# A nanobody against a Streptomyces ester cyclase

The target is an ester cyclase from Streptomyces sp. 150FB, possibly one domain of a longer protein. The site is a mostly helical surface where hydrophobic side chains sit among charged ones.

Target sequence: MNDLNTGPTPDSAELRSFILEFNSAWNSHRFERAGEFYAEPFVHNGVRRDIASFHAQNINLIGAFPDWHWKIEHVVVEGDLACVLYTITGTHRGVYEGIEPTNRKFRTSELAHYRIAAGRIVESWYLYDNADLKRQLTRS

Starting nanobody: DVQLQASGGGSVQAGGSLRLSCVASQNIDRFFFMGWYRQVPGSQRERVALIASEGTEYAGSVEGRFTISRDNAKNSIYLQMNNLKPEDSAVYYCRALGRGLYWGQGTQVTVSS

Predicted starting complex, target first:
């Protein structure tokens, strides 16, 4: 008989709860709190990262979109992996990839997955439709 | 590390109520979630309820009868168990996830018909 109760791995409902708390931390824009969900170091889009460089990148994003928001649409869990489809939204208030603020709102998608080990994210991957985002900022 | 102390078990007749408590040795607002599990001898532990800042989840067999709650000031979670049935008899365990995964010691609940 397998002893499913003794492993350190969270079950699927626990991983879903982890993802909801993680999403809440990111949407608060308190990046020190969001960083607590990650191992140090971690792998992000195939590259080893530390928390400090990750925070700096995210501060720049919030500078361009102070109301940036990740809305969870779907969460799929298999083993130690959680895959999430987000709707992302924001209002263009700062320079973004050379585009001066337009005050336009955008709405598009982000797909991400996270591998969780020992209660922390050890690996993350994400893609969002940046071409669609930029088109929404610059359309006439 | 983190210590979780579960208490409040006991014996009751069917239809009765009990309230379980779990006190953590650290601030529980640092946990991503906490919860209650239960185990009957010879079976796997089963999830009863989870609580986090974003909401709660219940096993279908206890929904409407059990209520999980949290008091951050007391570093505690609770499980209010109403309309208890003999099949609720089990050892109940507190669980937490933060920078690690933690179990408390069990507390026995016995419901007689």
């Amino acid at each position: 008989m397998n002893d499913l109760n003794t492993g350190p791995t969270p079950d699927s409902a626990e991983l879903r709860s982890f993802i909801l708390e993680f999403n809440s931390a990111w949407n608060s824009h308190r990046f020190e709190r969001a960083g607590e969900f990650y191992a140090e170091p971690f792998v992000h889009n195939g590259v080893r990262r530390d928390i400090a460089s990750f925070h700096a990148q995210n501060i720049n994003l919030i500078g361009a979109f102070p109301d940036w928001h990740w809305k969870i649409e779907h969460v799929v869990v298999e083993g130690d992996l959680a895959c999430v489809l987000y709707t992302i939204t924001g209002t263009h208030r700062g320079v973004y990839e050379g585009i001066e603020p337009t005050n336009r709102k955008f709405r598009t998608s982000e797909l991400a997955h996270y591998r969780i080990a020992a209660g922390r994210i050890v690996e993350s991957w994400y893609l969002y439709d940046n071409a669609d985002l930029k088109r929404q900022l610059t359309r006439s | 590390d983190v210590q979780l102390q579960a208490s409040g078990g006991g014996s009751v007749q069917a239809g009765g109520s009990l309230r379980l408590s779990c006190v953590a040795s650290q601030n529980i607002d640092r946990f991503f979630f906490m919860g209650w599990y239960r185990q009957v001898p010879g079976s796997q532990r089963e999830r009863v309820a989870l609580i986090a800042s974003e909401g709660t989840e219940y096993a279908g067999s206890v929904e409407g009868r059990f209520t999980i709650s949290r008091d951050n000031a007391k570093n505690s979670i609770y499980l209010q168990m109403n309309n208890l049935k003999p099949e609720d008899s089990a050892v109940y365990y507190c669980r937490a996830l933060g920078r690690g995964l933690y179990w408390g010691q069990g507390t026995q609940v016995t419901v007689s018909s």

Numbering runs sequentially along each chain, with no antibody scheme. All structures and binding effects here were inferred by computation, not observed. Each candidate was made from the running best and compared with it.

## The CDR1 aromatics and their neighbors

Once F32K and R95K were introduced, the predicted interaction weakened. Binder Phe32 had rested against target Phe18, Glu36 and Phe37, while Arg95 in CDR3 formed a salt bridge with target Glu14. The variant could not be placed reliably, leaving the blame unassigned.

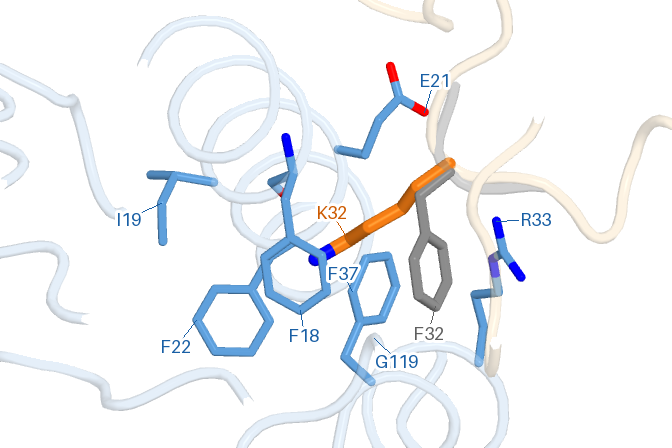
F32K near target Phe18 and Phe37, overlaid on the earlier pose, with the old side chain gray, the new one orange and target residues blue. In every panel, a dashed line is a polar contact in that particular model; the text goes by what most predictions agree on, which may be fewer bonds.

F31D with F33K destabilized the modelled complex. Binder Phe31 had only grazed target Arg33, whereas Phe33 lay against target Glu14. Lysine might seem to suit that acid, but no dependable pose emerged.

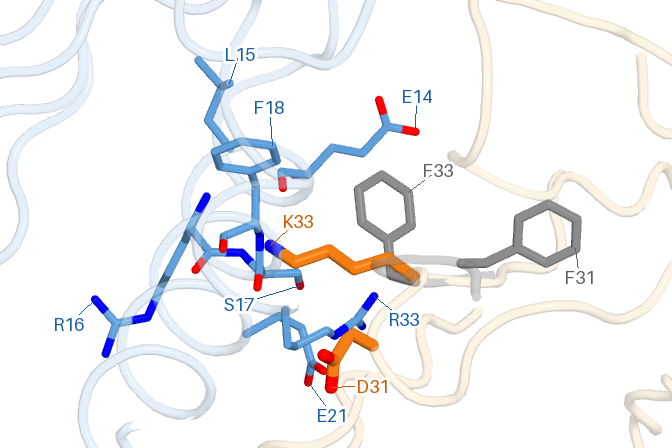
F31D and F33K overlaid on the earlier pose, near target Glu14, Phe18 and Arg33.

With F31L and E54F, binding was expected to decrease. Glu54 in CDR2 had contacted target Leu20, Glu21 and Ser24, hydrogen bonding to the latter two despite sharing Glu21's charge. Phenylalanine removed that charge but added bulk, and the placement became uncertain.

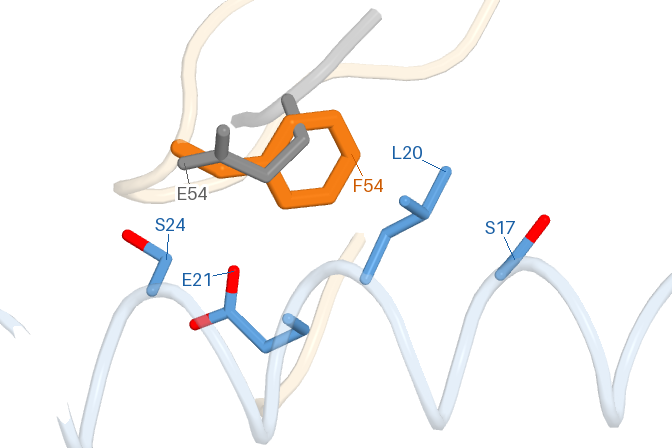
E54F beside target Leu20, Glu21 and Ser24.

F32K with L50I worsened predicted affinity, again without a trustworthy pose. Leu50 in CDR2 had covered target Ala13 and Glu14. I suspected the lysine, a poor partner for the target's phenylalanines, but it was never tested alone.

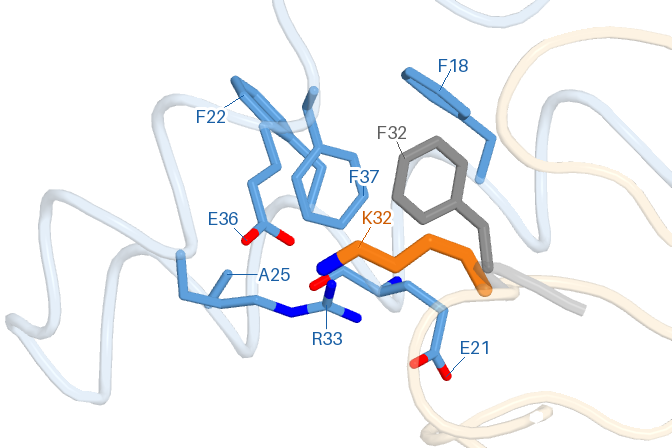
F32K overlaid on the earlier pose, near target Phe18, Glu36 and Phe37.

The R30Y variant was predicted to bind about as well as the running best. Both side chains at this CDR1 position merely brushed target Arg33, so little was apparently at stake.

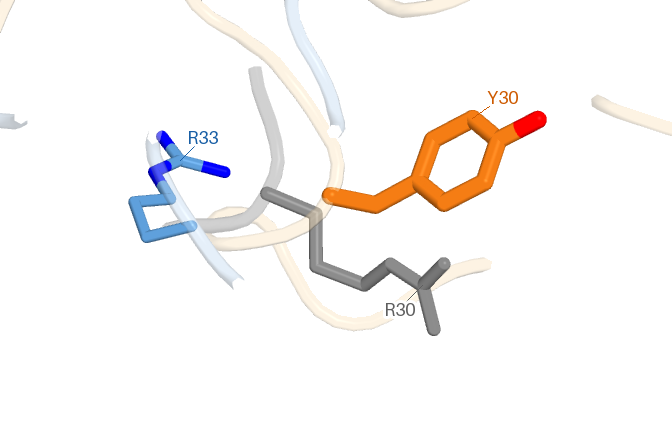
R30Y beside target Arg33.

The way I saw it, F33K with E54H was a predicted loss. It replaced both the binder's ring against target Glu14 and its hydrogen-bonding side chain at target Ser24. With no clear pose, I could not separate the effects.

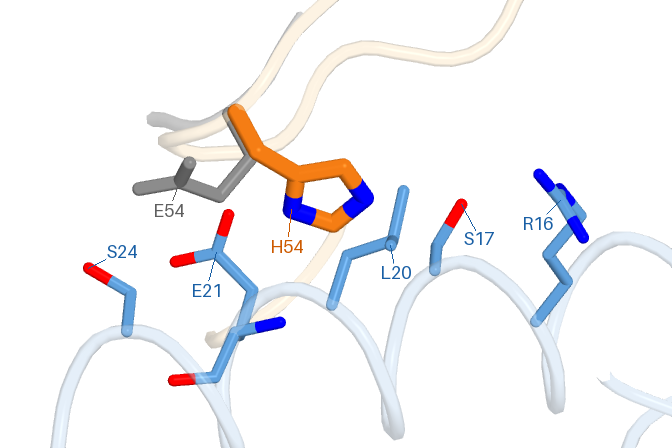
E54H overlaid on the earlier pose, near target Leu20, Glu21 and Ser24.

Once D29G and S53G went in, the computed interaction weakened and the pose became doubtful. Asp29 in CDR1 had hardly reached target Arg33, but Ser53 in CDR2 had hydrogen bonded to target Glu21 through both backbone and side chain. The glycines may also have loosened the loops.

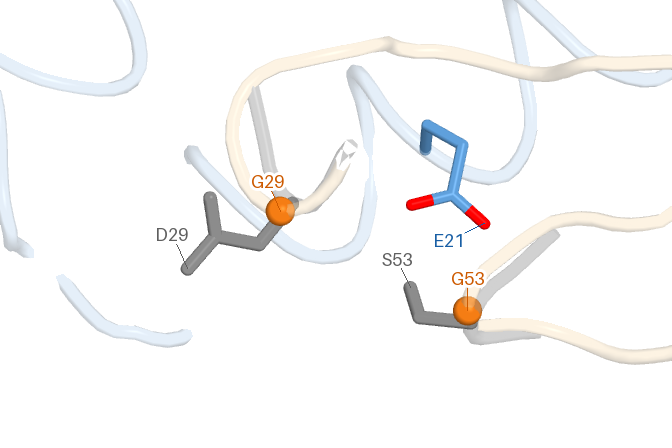
D29G and S53G, with target Glu21 shown.

F32Y with L101F destabilized the predicted complex. Leu101 in CDR3 had leaned on target Pro8 and Pro10. Both replacements were larger, and the variant found no convincing placement.

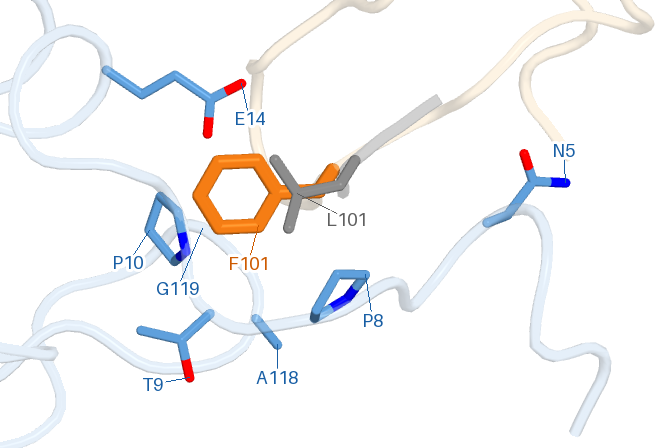
L101F near target Pro8, Pro10 and Ala118.

With F32Y alone, binding was also expected to decrease. One added hydroxyl was enough to make the pose unreliable, suggesting little room for extra size or polarity against target Phe18 and Phe37. The starting design remained the running best.

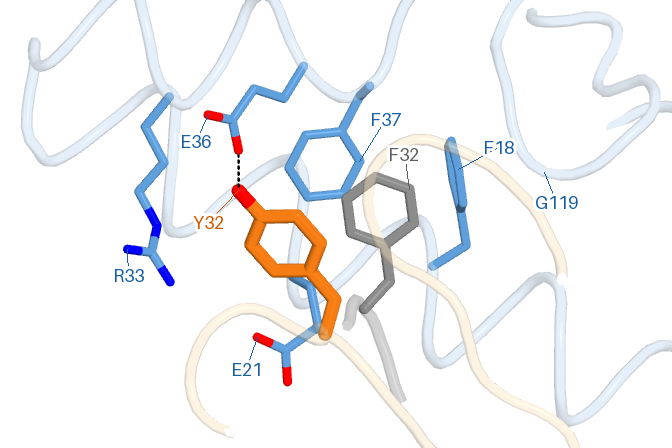
F32Y near target Phe18, Glu36 and Phe37.

## CDR2, CDR3 and the target's glutamates

S53Q with L97V improved predicted affinity, and both were carried forward. Binder Gln53 kept the backbone hydrogen bond to target Glu21 but lost serine's side-chain bond. Leu97 in CDR3 had pressed on target Phe18 and Gly119, while valine only skimmed Glu14 and Gly119. Meanwhile, binder Phe33 reached target Phe18, and binder Arg99 lost a like-charge encounter with target Arg120. That repacking may have helped, though neither mutation was isolated.

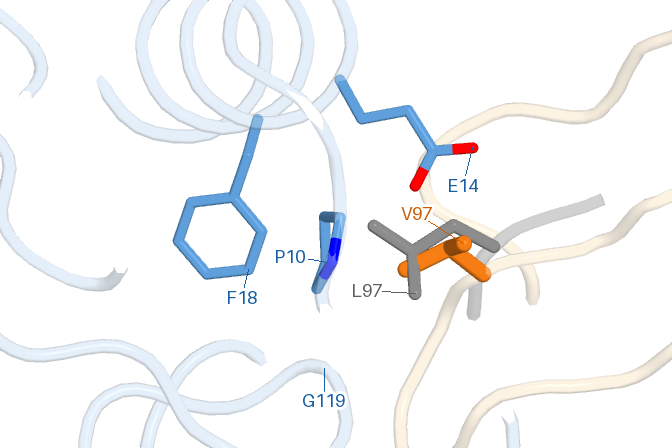
L97V near target Glu14, Phe18 and Gly119.

The R30D variant was essentially no different in predicted binding and was not kept. Binder Asp30 gained a backbone hydrogen bond to target Arg33 but no salt bridge, while binder Arg99 lost contact with target Arg120.

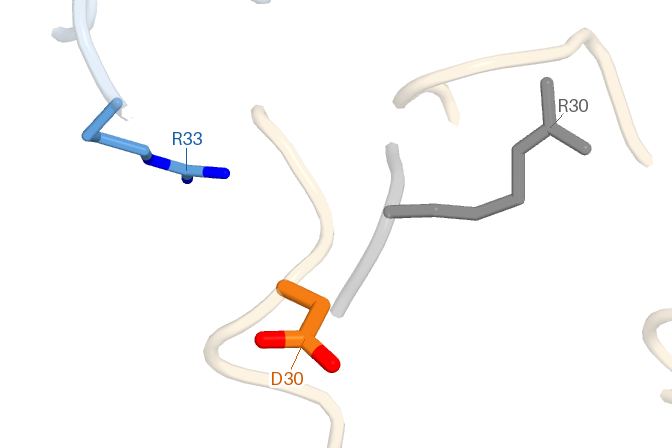
R30D beside target Arg33.

To my eye, R95E was a large predicted loss. It replaced the salt-bridge partner of target Glu14 with another acid, and no credible pose remained. Charge repulsion was the likely cause.

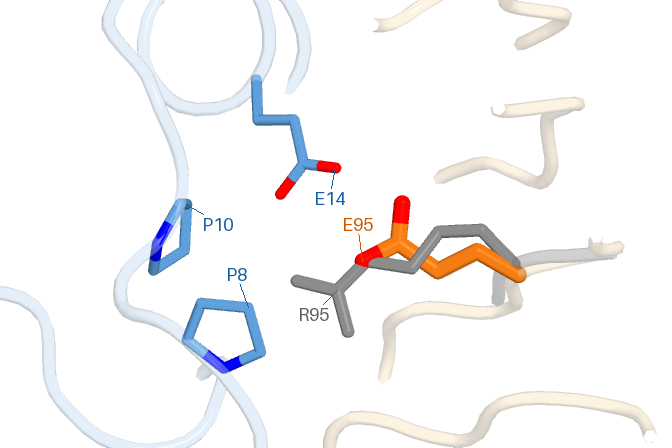
R95E overlaid on the earlier pose, near target Pro8, Pro10 and Glu14.

Once A52G was introduced, the predicted interaction strengthened greatly, giving a new running best. Ala52 in CDR2 had sat against target Glu21, which glycine scarcely touched, and binder Arg30 gained a backbone hydrogen bond to target Arg33. Removing the methyl may have let the loop settle, but the contacts did not explain so large a gain.

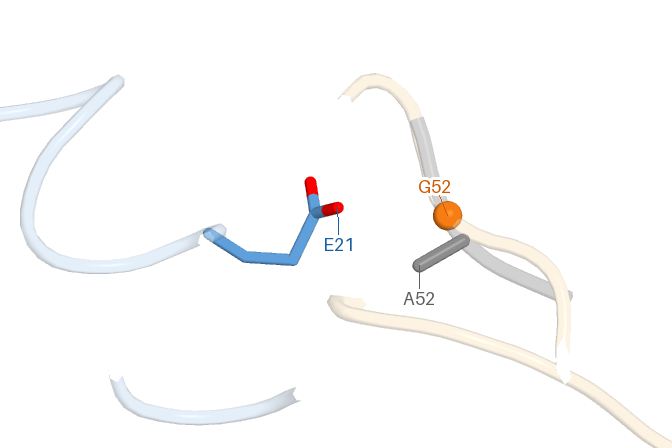
A52G beside target Glu21.

## The rim around target Arg33, Glu36 and Ser24

R30Y, in this new background, left the modelled complex about as stable and was set aside. Tyrosine gave up the backbone bond to target Arg33, so that bond probably mattered little.

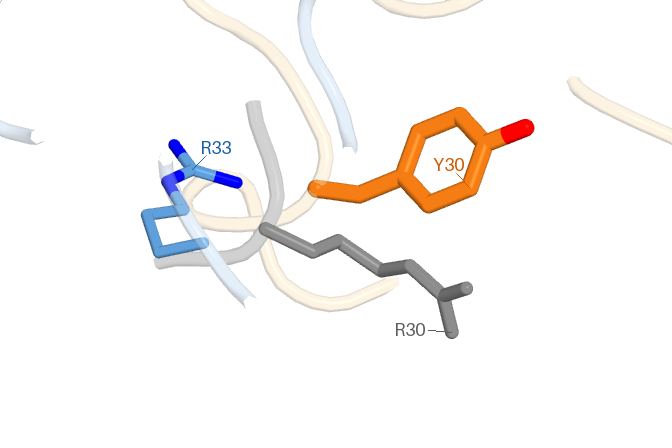
R30Y near target Arg33.

With E57D and R99K, binding was expected to increase, and both were kept. CDR2 position 57 still only grazed target Ala13, and Lys99 in CDR3 retained arginine's packing and salt bridge with target Glu36. Framework Tyr37 even lost its hydrogen bond to target Asp11. These contacts offered no clear explanation.

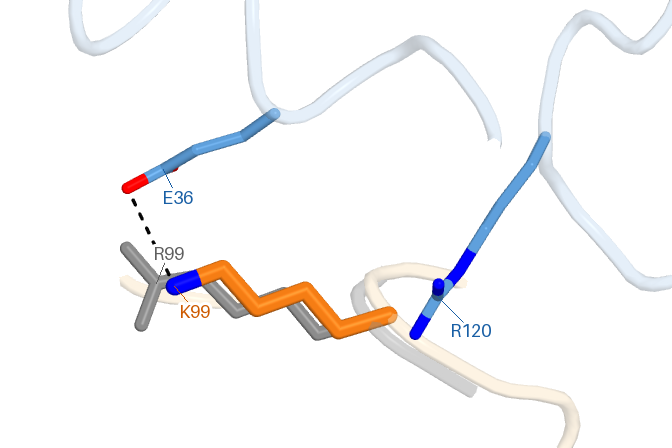
R99K near target Glu36 and Arg120.

R30Y with E54V improved predicted affinity and became the running best. Binder Tyr30 again traded the backbone bond to target Arg33 for a light touch. Val54 lost the hydrogen bond to target Ser24 but kept the packing and the backbone bond to target Glu21, now without charge repulsion. Binder Gly55 added another backbone bond to Glu21, and binder Lys99 touched target Arg120 while nearing the like-charged Arg33.

R30Y's earlier neutrality pointed toward valine, although E54V was never tested alone. Phenylalanine and histidine had also removed the charge, so their bulk or their accompanying mutations presumably made the difference.

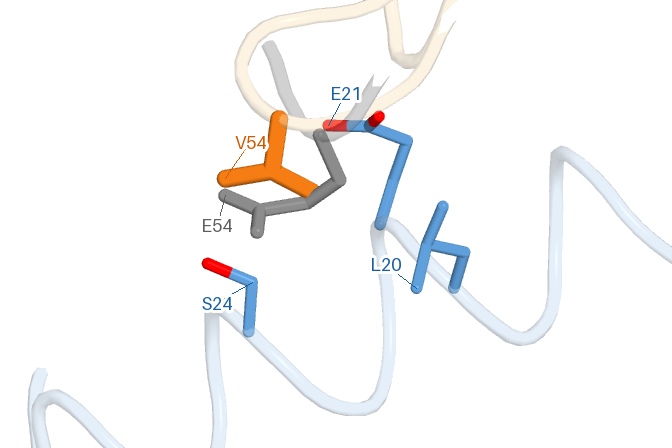
E54V against target Leu20, Glu21 and Ser24.

The F32H variant was a weaker predicted binder than the running best. Histidine kept contact with target Phe18, Glu36 and Phe37 and turned packing against target Arg33 into a hydrogen bond. However, binder Asp29 lost its backbone bond to that arginine, and binder Lys99 moved away from target Arg33 and Arg120. As with tyrosine and lysine, a more polar side chain seemed ill suited to this aromatic patch.

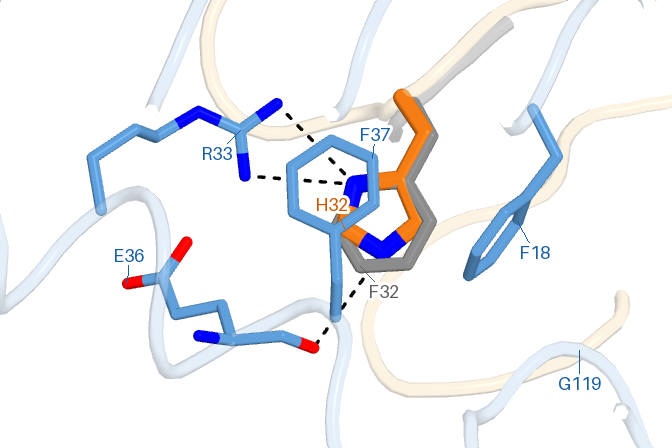
F32H among target Phe18, Arg33, Glu36 and Phe37.

## The whole interface

The overall best carried R30Y, A52G, S53Q, E54V, E57D, L97V and R99K. It was predicted to bind far better than the start, with a confidently modelled interface.

Final sequence: DVQLQASGGGSVQAGGSLRLSCVASQNIDYFFFMGWYRQVPGSQRERVALIGQVGTDYAGSVEGRFTISRDNAKNSIYLQMNNLKPEDSAVYYCRAVGKGLYWGQGTQVTVSS

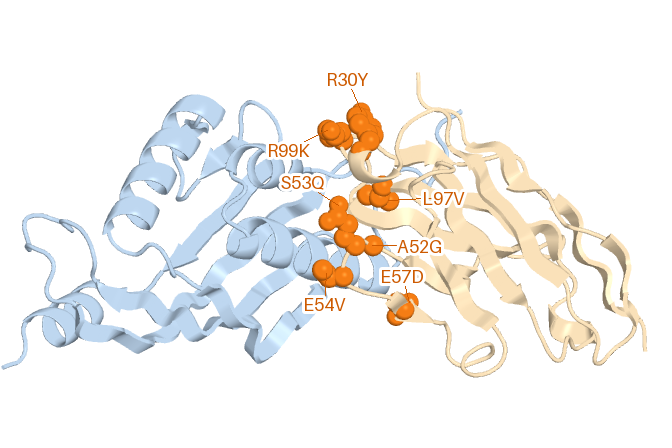
The final complex, with the target pale blue, the binder pale orange and side chains that differ from the start as orange spheres.

The predictions favored phenylalanine at binder position 32, against target Phe18 and Phe37, and arginine at 95, paired with target Glu14. Binder Phe33 and Leu50 supplied further packing, though each was only mutated alongside another position. Framework Tyr37 and Arg47, never varied, engaged target Glu14 and Asp11, while binder Lys99 paired with target Glu36.

Around target Glu21, the models preferred glycine at binder position 52, a compact uncharged residue at 54, and backbone hydrogen bonds from 53 through 55. Binder position 30 tolerated arginine, aspartate and tyrosine. The predictions argued against polar replacements at 32 and, most strongly, an acid at 95, with weaker evidence against lysine at 33 or a ring at 54.